Engineer: The target is the killer suppression protein HigA, from the Bacteroidota/Chlorobiota group, and the binder is a helical minibinder of 69 residues.

The target sequence, which may be one domain of the protein, is: MKIDFEDKKFEKLANDDRKLDREFGKLRADKIRARLAQLRSADTLEDVRYLPGNYHELRANRKGQWACDLDQPYRLVFTSQENPIPTNEDGQYIWLRITGVEIIEVINYHKEK

The starting binder is: NRKEDEEEVEAMFATLKGVLSPEKFEEFKEIYKRKKAEAGHANRTSFLKWLGEAISIEDFARFMRALRQ

The predicted pose of the binder on its target:
């Protein structure tokens, strides 16, 4: 699916293996590349729901965002390119109708800053 | 229920057979058999998770496309 980045500096890092490794370390950078490859290869967000990576919706102040696992305790956070985000009649997000994502940031979920 | 789960899984295998090479299809059938024995049951969700672990993202995306038809 289509991938965009909220932060153009992060986009530049993600497209330069040496810079990404330097910024995050090789293990975390390898995980970032693996998650981006999964998202790029999927047709819809529903496809990654069942893949390794623990893709899930975030709650509270991050409602409308998703996360997937990097090396513990780091997560890659992203949102839907569709706006408004597709919902069913119960207000639940329809992953099948999400065909583009915007990468927001890497977080340490223990610190949530 | 169990009967509905078995029917869903059989339909998913029929779809998967059209997506994977015969060699990859038989390889996954062996993986599925082992995983089901270890878990004691299987349903749509467990099938999809075990498949997603076992095959390439490209093949998995093709399978998901075929399921949607």

What is the site like?

Analyst: It has a largely hydrophobic patch around target Y50 and L51, with S41 and the acidic D43 and D47 nearby. The binder faces it with helices 3 and 4. All structures and effects on binding discussed here are computed, not measured.

Engineer: The starting binder is the current lead. What does the mutation L48H do to it?

Analyst: The modelled interaction gets much weaker. Binder L48, in helix 3, rests against the ring of target Y50, and with histidine there the binder has no reliable placement. A polar ring is probably a poor substitute for leucine's hydrophobic surface.

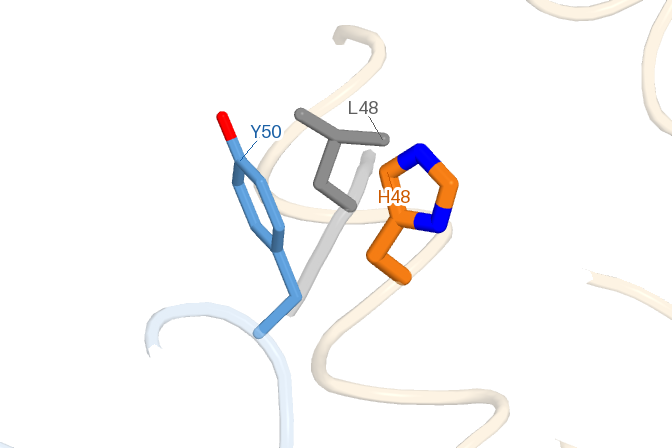
L48H beside target Y50, with the old side chain in gray, the new one in orange and the target in blue. Throughout, dashed lines are the polar contacts of just the one model drawn; some don't hold up in repeat predictions, and the text doesn't count them.

Engineer: What about F60L, in helix 4?

Analyst: That is a large predicted loss. Binder F60 lies against target D47, Y50 and L51, whereas the variant's position on the target is uncertain. Leucine is still hydrophobic, which suggests that the size or flat shape of the ring matters too.

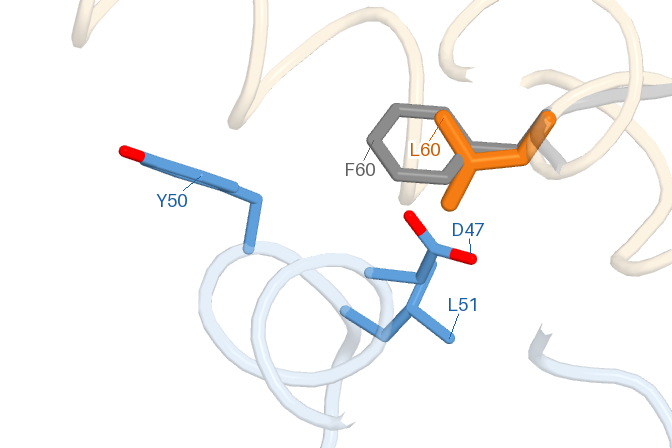
F60L overlaid on the earlier design's pose, with target D47, Y50 and L51.

Engineer: How does E53A fare?

Analyst: The modelled interaction gets stronger, and this variant becomes the current lead. Binder position 53, in helix 3, only grazes target P52 before and after, so the contacts don't explain it. Alanine may favor the helix, or shedding a negative charge may help near an acidic site.

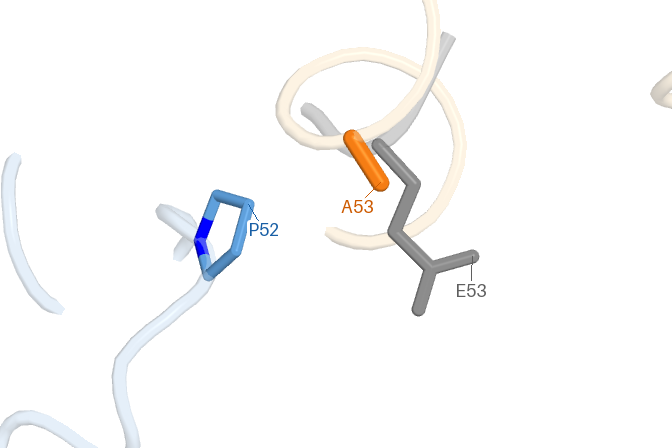
E53A beside target P52.

Engineer: With A53 in place, what does R65N do?

Analyst: It brings a predicted loss. Binder R65, in helix 4, leans on target D43 and forms a salt bridge with it. Asparagine is shorter and neutral and hardly reaches that aspartate, so the missing charge pair is the likely cause.

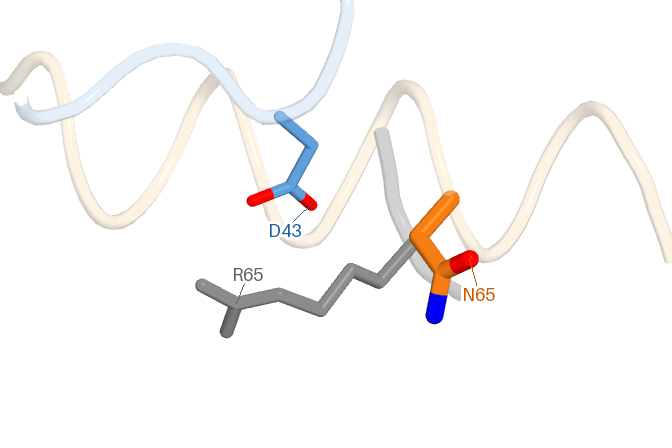
R65N beside target D43.

Engineer: And L48V together with M64L?

Analyst: The modelled interaction gets far weaker. In the current lead, binder L48 meets target Y50, and binder M64, in helix 4, meets target D47. The variant has no dependable bound arrangement. Both replacements stay hydrophobic, so reach and shape may be at issue, but this trial can't separate the two.

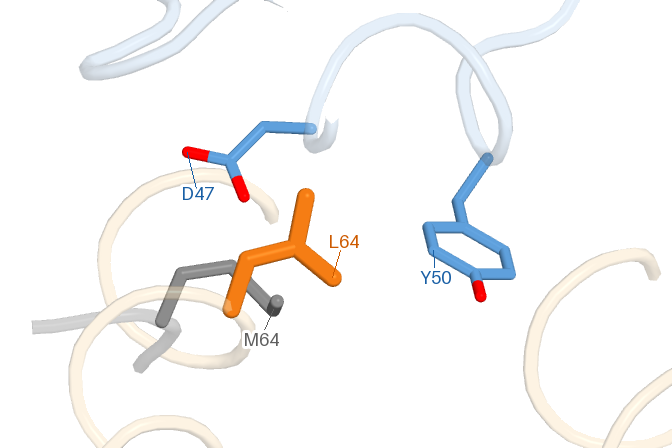
M64L with target D47 and Y50.

Engineer: What happens with G52F?

Analyst: A large predicted loss follows. Binder G52, in helix 3, sits just within reach of target Y50, L51 and P52. With phenylalanine the binder can't be placed with confidence, plausibly because the helix passes too close to that target loop to admit a ring.

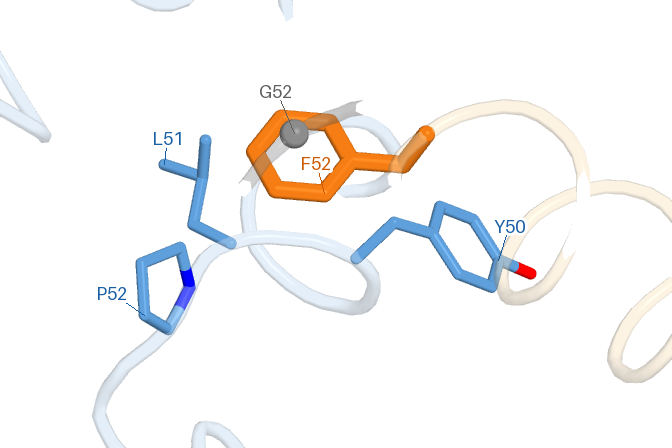
G52F with target Y50, L51 and P52.

Engineer: The next trial pairs M12L with L51A, at the binder's own position 51. What is the result?

Analyst: It is a large predicted gain, and both mutations join A53 in the current lead. Neither position 12, in helix 1, nor position 51, in helix 3, keeps up a contact with the target before or after. Elsewhere, binder M64 now also touches target Y50. A change in the binder's internal packing may present its interface better, though neither mutation can be credited alone.

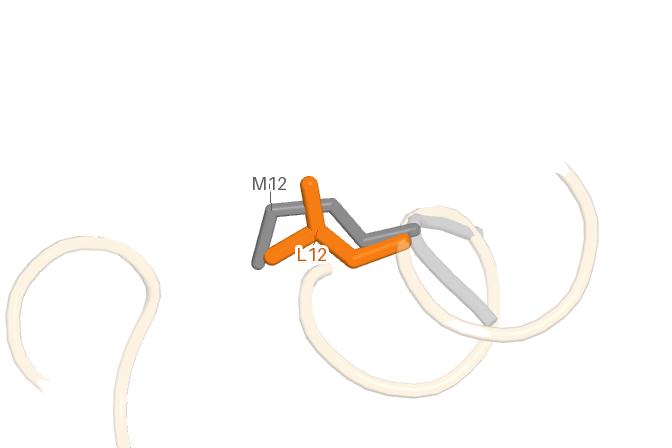
M12L, with no target residue close enough to be drawn.

Engineer: What does K49H do to that design?

Analyst: The modelled interaction gets weaker. Binder K49, in helix 3, lies along target Y50, and so does the histidine, so the contacts leave the difference unexplained. Lysine's flexible chain may fit the ring better, or its charge may suit the site.

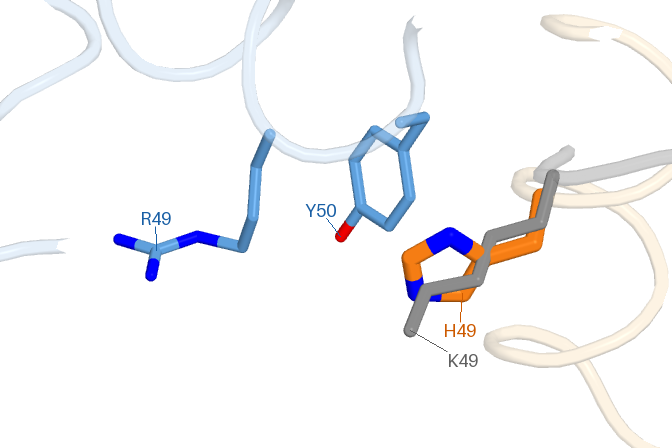
K49H with target R49 and Y50.

Engineer: How about L48A combined with F60L?

Analyst: The predicted loss is large. Binder L48 and F60 both contact target Y50, with F60 also on target L51, and the variant finds no convincing position. Both side chains shrink, presumably covering less of the patch. F60L was already costly alone in an earlier design, so the share due to L48A is unknown.

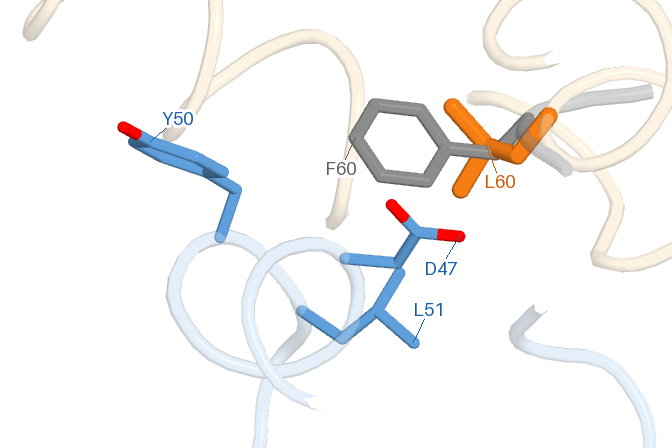
F60L superimposed on the earlier design's pose, with target D47, Y50 and L51.

Engineer: And I57N with F60V, both in helix 4?

Analyst: The modelled interaction becomes much weaker. Binder I57 nestles against target A37, Q38 and S41, with a backbone hydrogen bond to S41, while binder F60 covers target Y50 and L51. No trustworthy complex emerges for the variant. One mutation adds polarity and the other removes a ring, and either could undermine the hydrophobic packing.

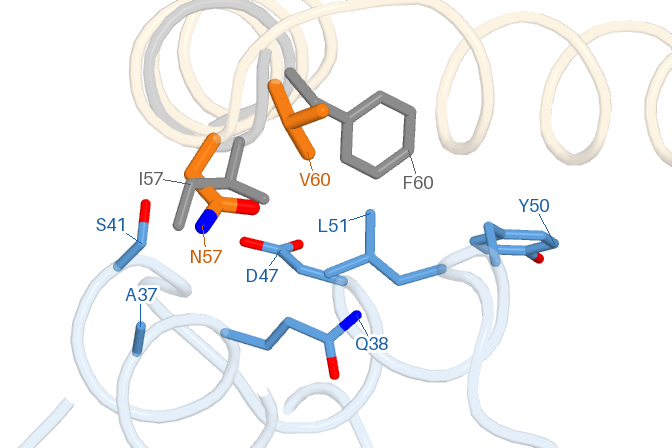
I57N and F60V overlaid on the earlier design's pose, with target A37, Q38, S41, D47, Y50 and L51.

Engineer: What comes of G52S?

Analyst: A predicted loss. Where glycine only brushed the target loop, serine forms a hydrogen bond to the backbone of target Y50 and presses on target L51. However, binder R68 loses its contact with target L96. Taken with G52F, this suggests that even a small side chain here shifts the binder, so a new hydrogen bond need not be a net benefit.

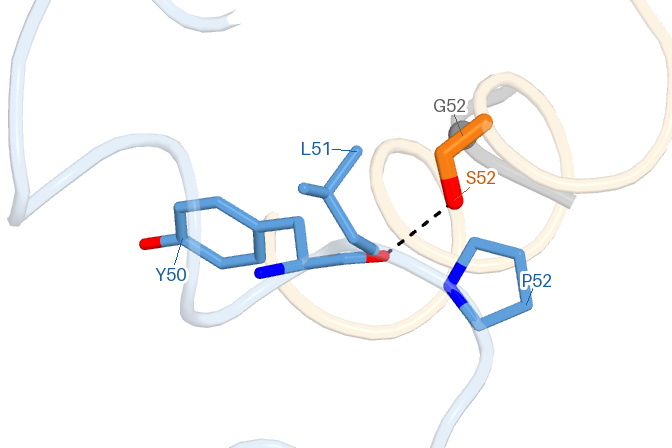
G52S with target Y50, L51 and P52.

Engineer: What about K49W plus M64R?

Analyst: Together they give a large predicted loss. Binder K49 contacts target Y50, and binder M64 spans target D47 and Y50, but the variant's binding geometry is unresolved. Tryptophan's bulk or arginine's charged tip might disturb the fit around the tyrosine, and the trial doesn't say which.

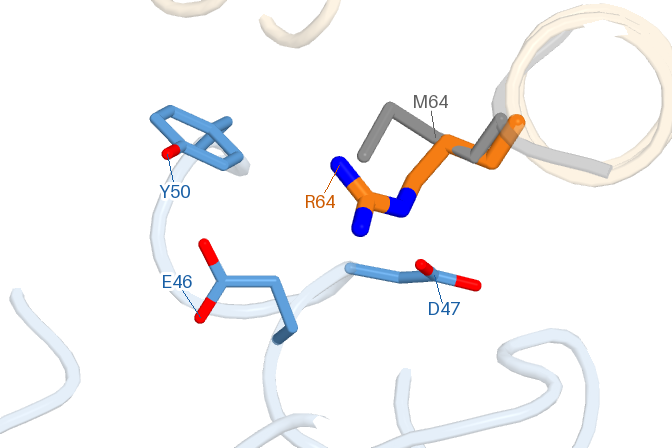
M64R laid onto the earlier design's pose, with target E46, D47 and Y50.

Engineer: How do I57V and R65E do together?

Analyst: The modelled interaction is far weaker. The current lead has I57 against target A37, Q38 and S41, and R65 paired with target D43, while the variant can't be positioned reliably. Valine offers less packing surface, and glutamate would be expected to repel the aspartate. The latter fits the R65N result, though neither mutation is isolated here.

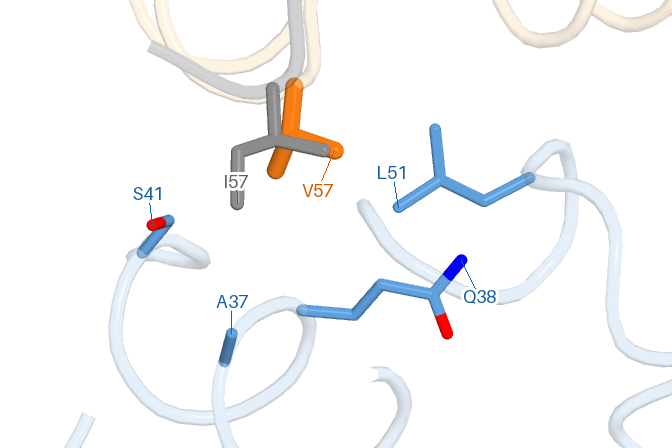
I57V with target A37, Q38, S41 and L51.

Engineer: And I57L on its own?

Analyst: That is a predicted gain, and L57 is carried into the current lead. Leucine keeps the contacts with target A37, Q38 and S41 and adds target L51, although the backbone hydrogen bond to S41 is no longer seen. It is the same size as isoleucine but branches farther from the backbone, which may fill this spot better.

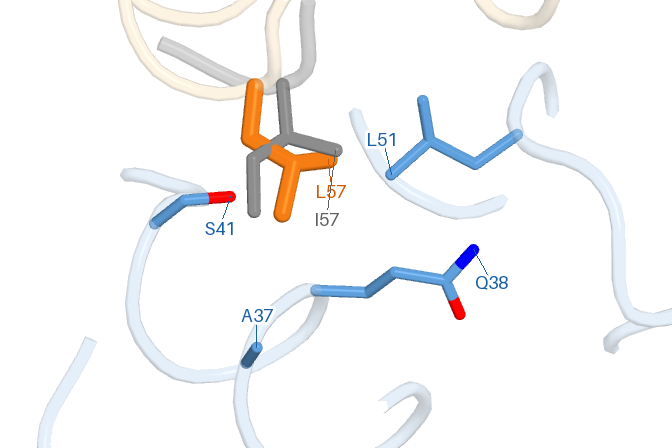
I57L with target A37, Q38, S41 and L51.

Engineer: What does L57P do at the same position?

Analyst: It makes the modelled interaction much weaker. Leucine's packing against target A37, Q38, S41 and L51 dwindles to a faint touch on S41. Proline has less reach and a constrained backbone, so it probably leaves the spot unfilled and may also distort helix 4.

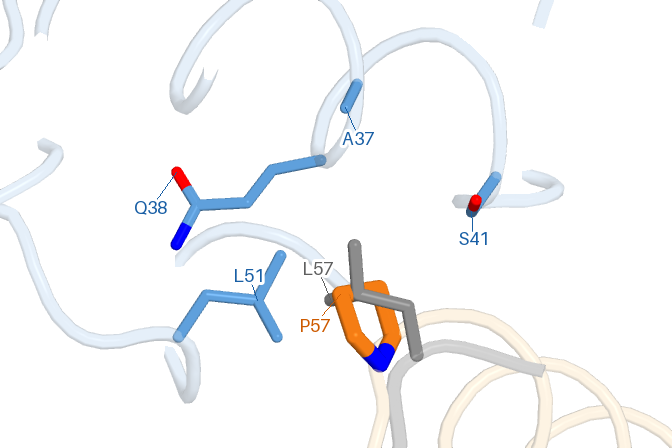
L57P with target A37, Q38, S41 and L51.

Engineer: How does F60H compare with the current lead?

Analyst: It shows a predicted loss. Histidine keeps phenylalanine's contact with target L51 but not with target Y50, and binder M64 loses Y50 too. A flat ring may preserve part of the fit, but this smaller, more polar one seems unable to support the packing around the tyrosine.

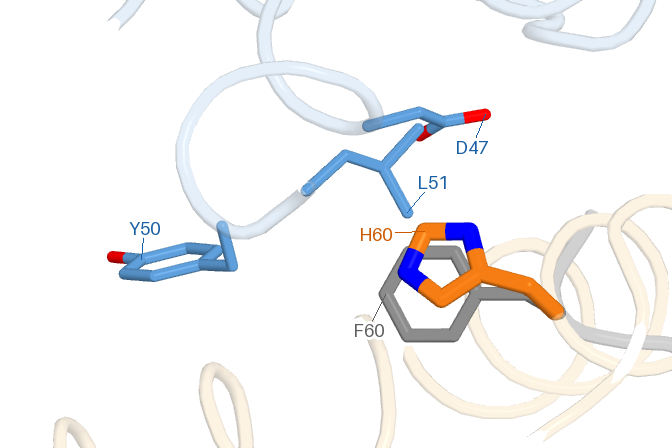
F60H with target D47, Y50 and L51.

Engineer: What about M64H?

Analyst: The modelled interaction weakens sharply. Binder M64 lies across target D47 and Y50, and with histidine there is no clear bound position. Methionine's flexible, nonpolar chain probably fits a space that a rigid, polar ring cannot.

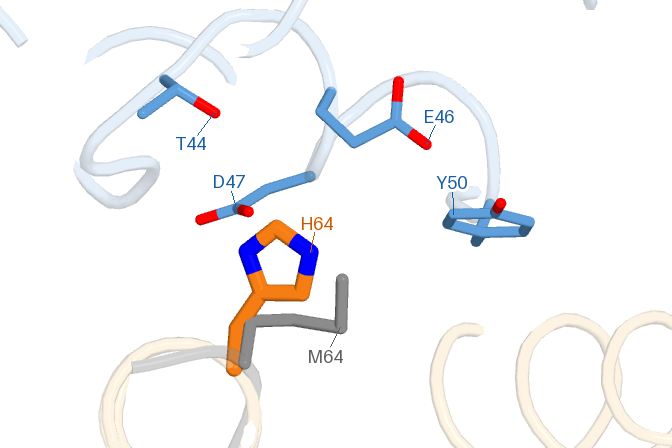
M64H overlaid on the earlier design's pose, with target T44, E46, D47 and Y50.

Engineer: And H41D?

Analyst: The modelled interaction is essentially unchanged, and the current lead keeps H41. This binder position lies in a loop, and neither side chain makes a lasting contact with the target, which is probably why the added charge matters so little.

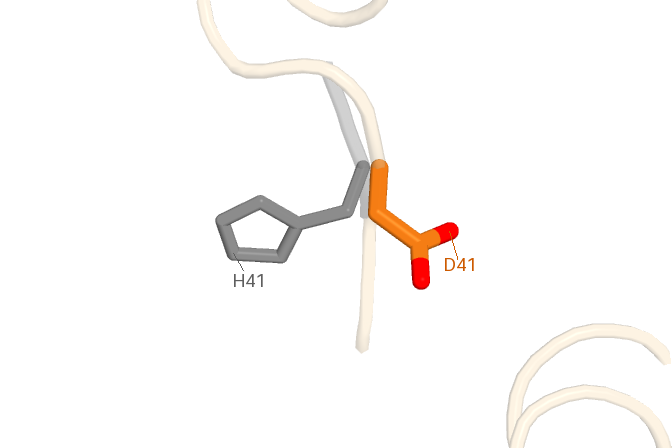
H41D, with no target residue near enough to be drawn.

Engineer: Which design comes out best overall?

Analyst: The one carrying M12L, L51A, E53A and I57L. It shows a large predicted gain over the start, and its interface is modelled with confidence.

Its sequence is: NRKEDEEEVEALFATLKGVLSPEKFEEFKEIYKRKKAEAGHANRTSFLKWAGAAISLEDFARFMRALRQ

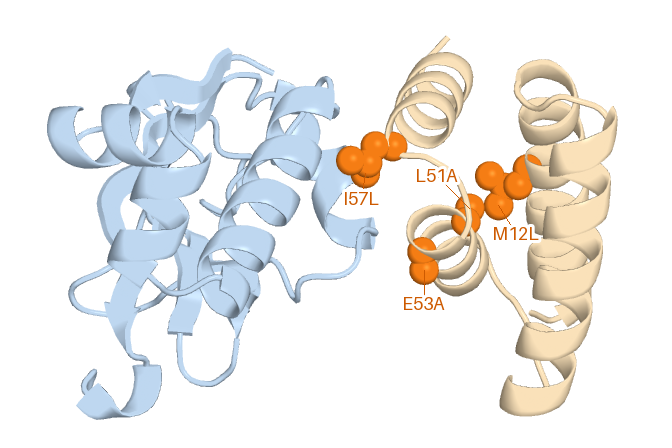
The whole final complex, with the target in pale blue, the binder in pale orange and the side chains that differ from the start as orange spheres.

Engineer: So what does this target want from a binder?

Analyst: The predictions favor closely fitted, mostly hydrophobic packing around target Y50 and L51. On the binder, that means leucine at 48 and lysine at 49 against the tyrosine, phenylalanine at 60 across both residues, and methionine at 64 spanning target D47 and Y50. Leucine is preferred at binder position 57, where it reaches target A37, Q38, S41 and L51.

Beside that patch they favor long, positive side chains. Binder R65 pairs with target D43, and binder R68 pairs with target D43 and D47 while touching L96, although no trial varies R68. Positions with little or no target contact count too, with alanine favored at binder position 53, and binder L12 and A51 favored as a pair.

The predictions argue against histidine at the binder's packing positions 48, 49, 60 and 64, a smaller side chain at 60, proline at 57 and losing the positive charge at 65. They also favor leaving glycine at binder position 52, where both a small side chain and a bulky one weaken the modelled interaction.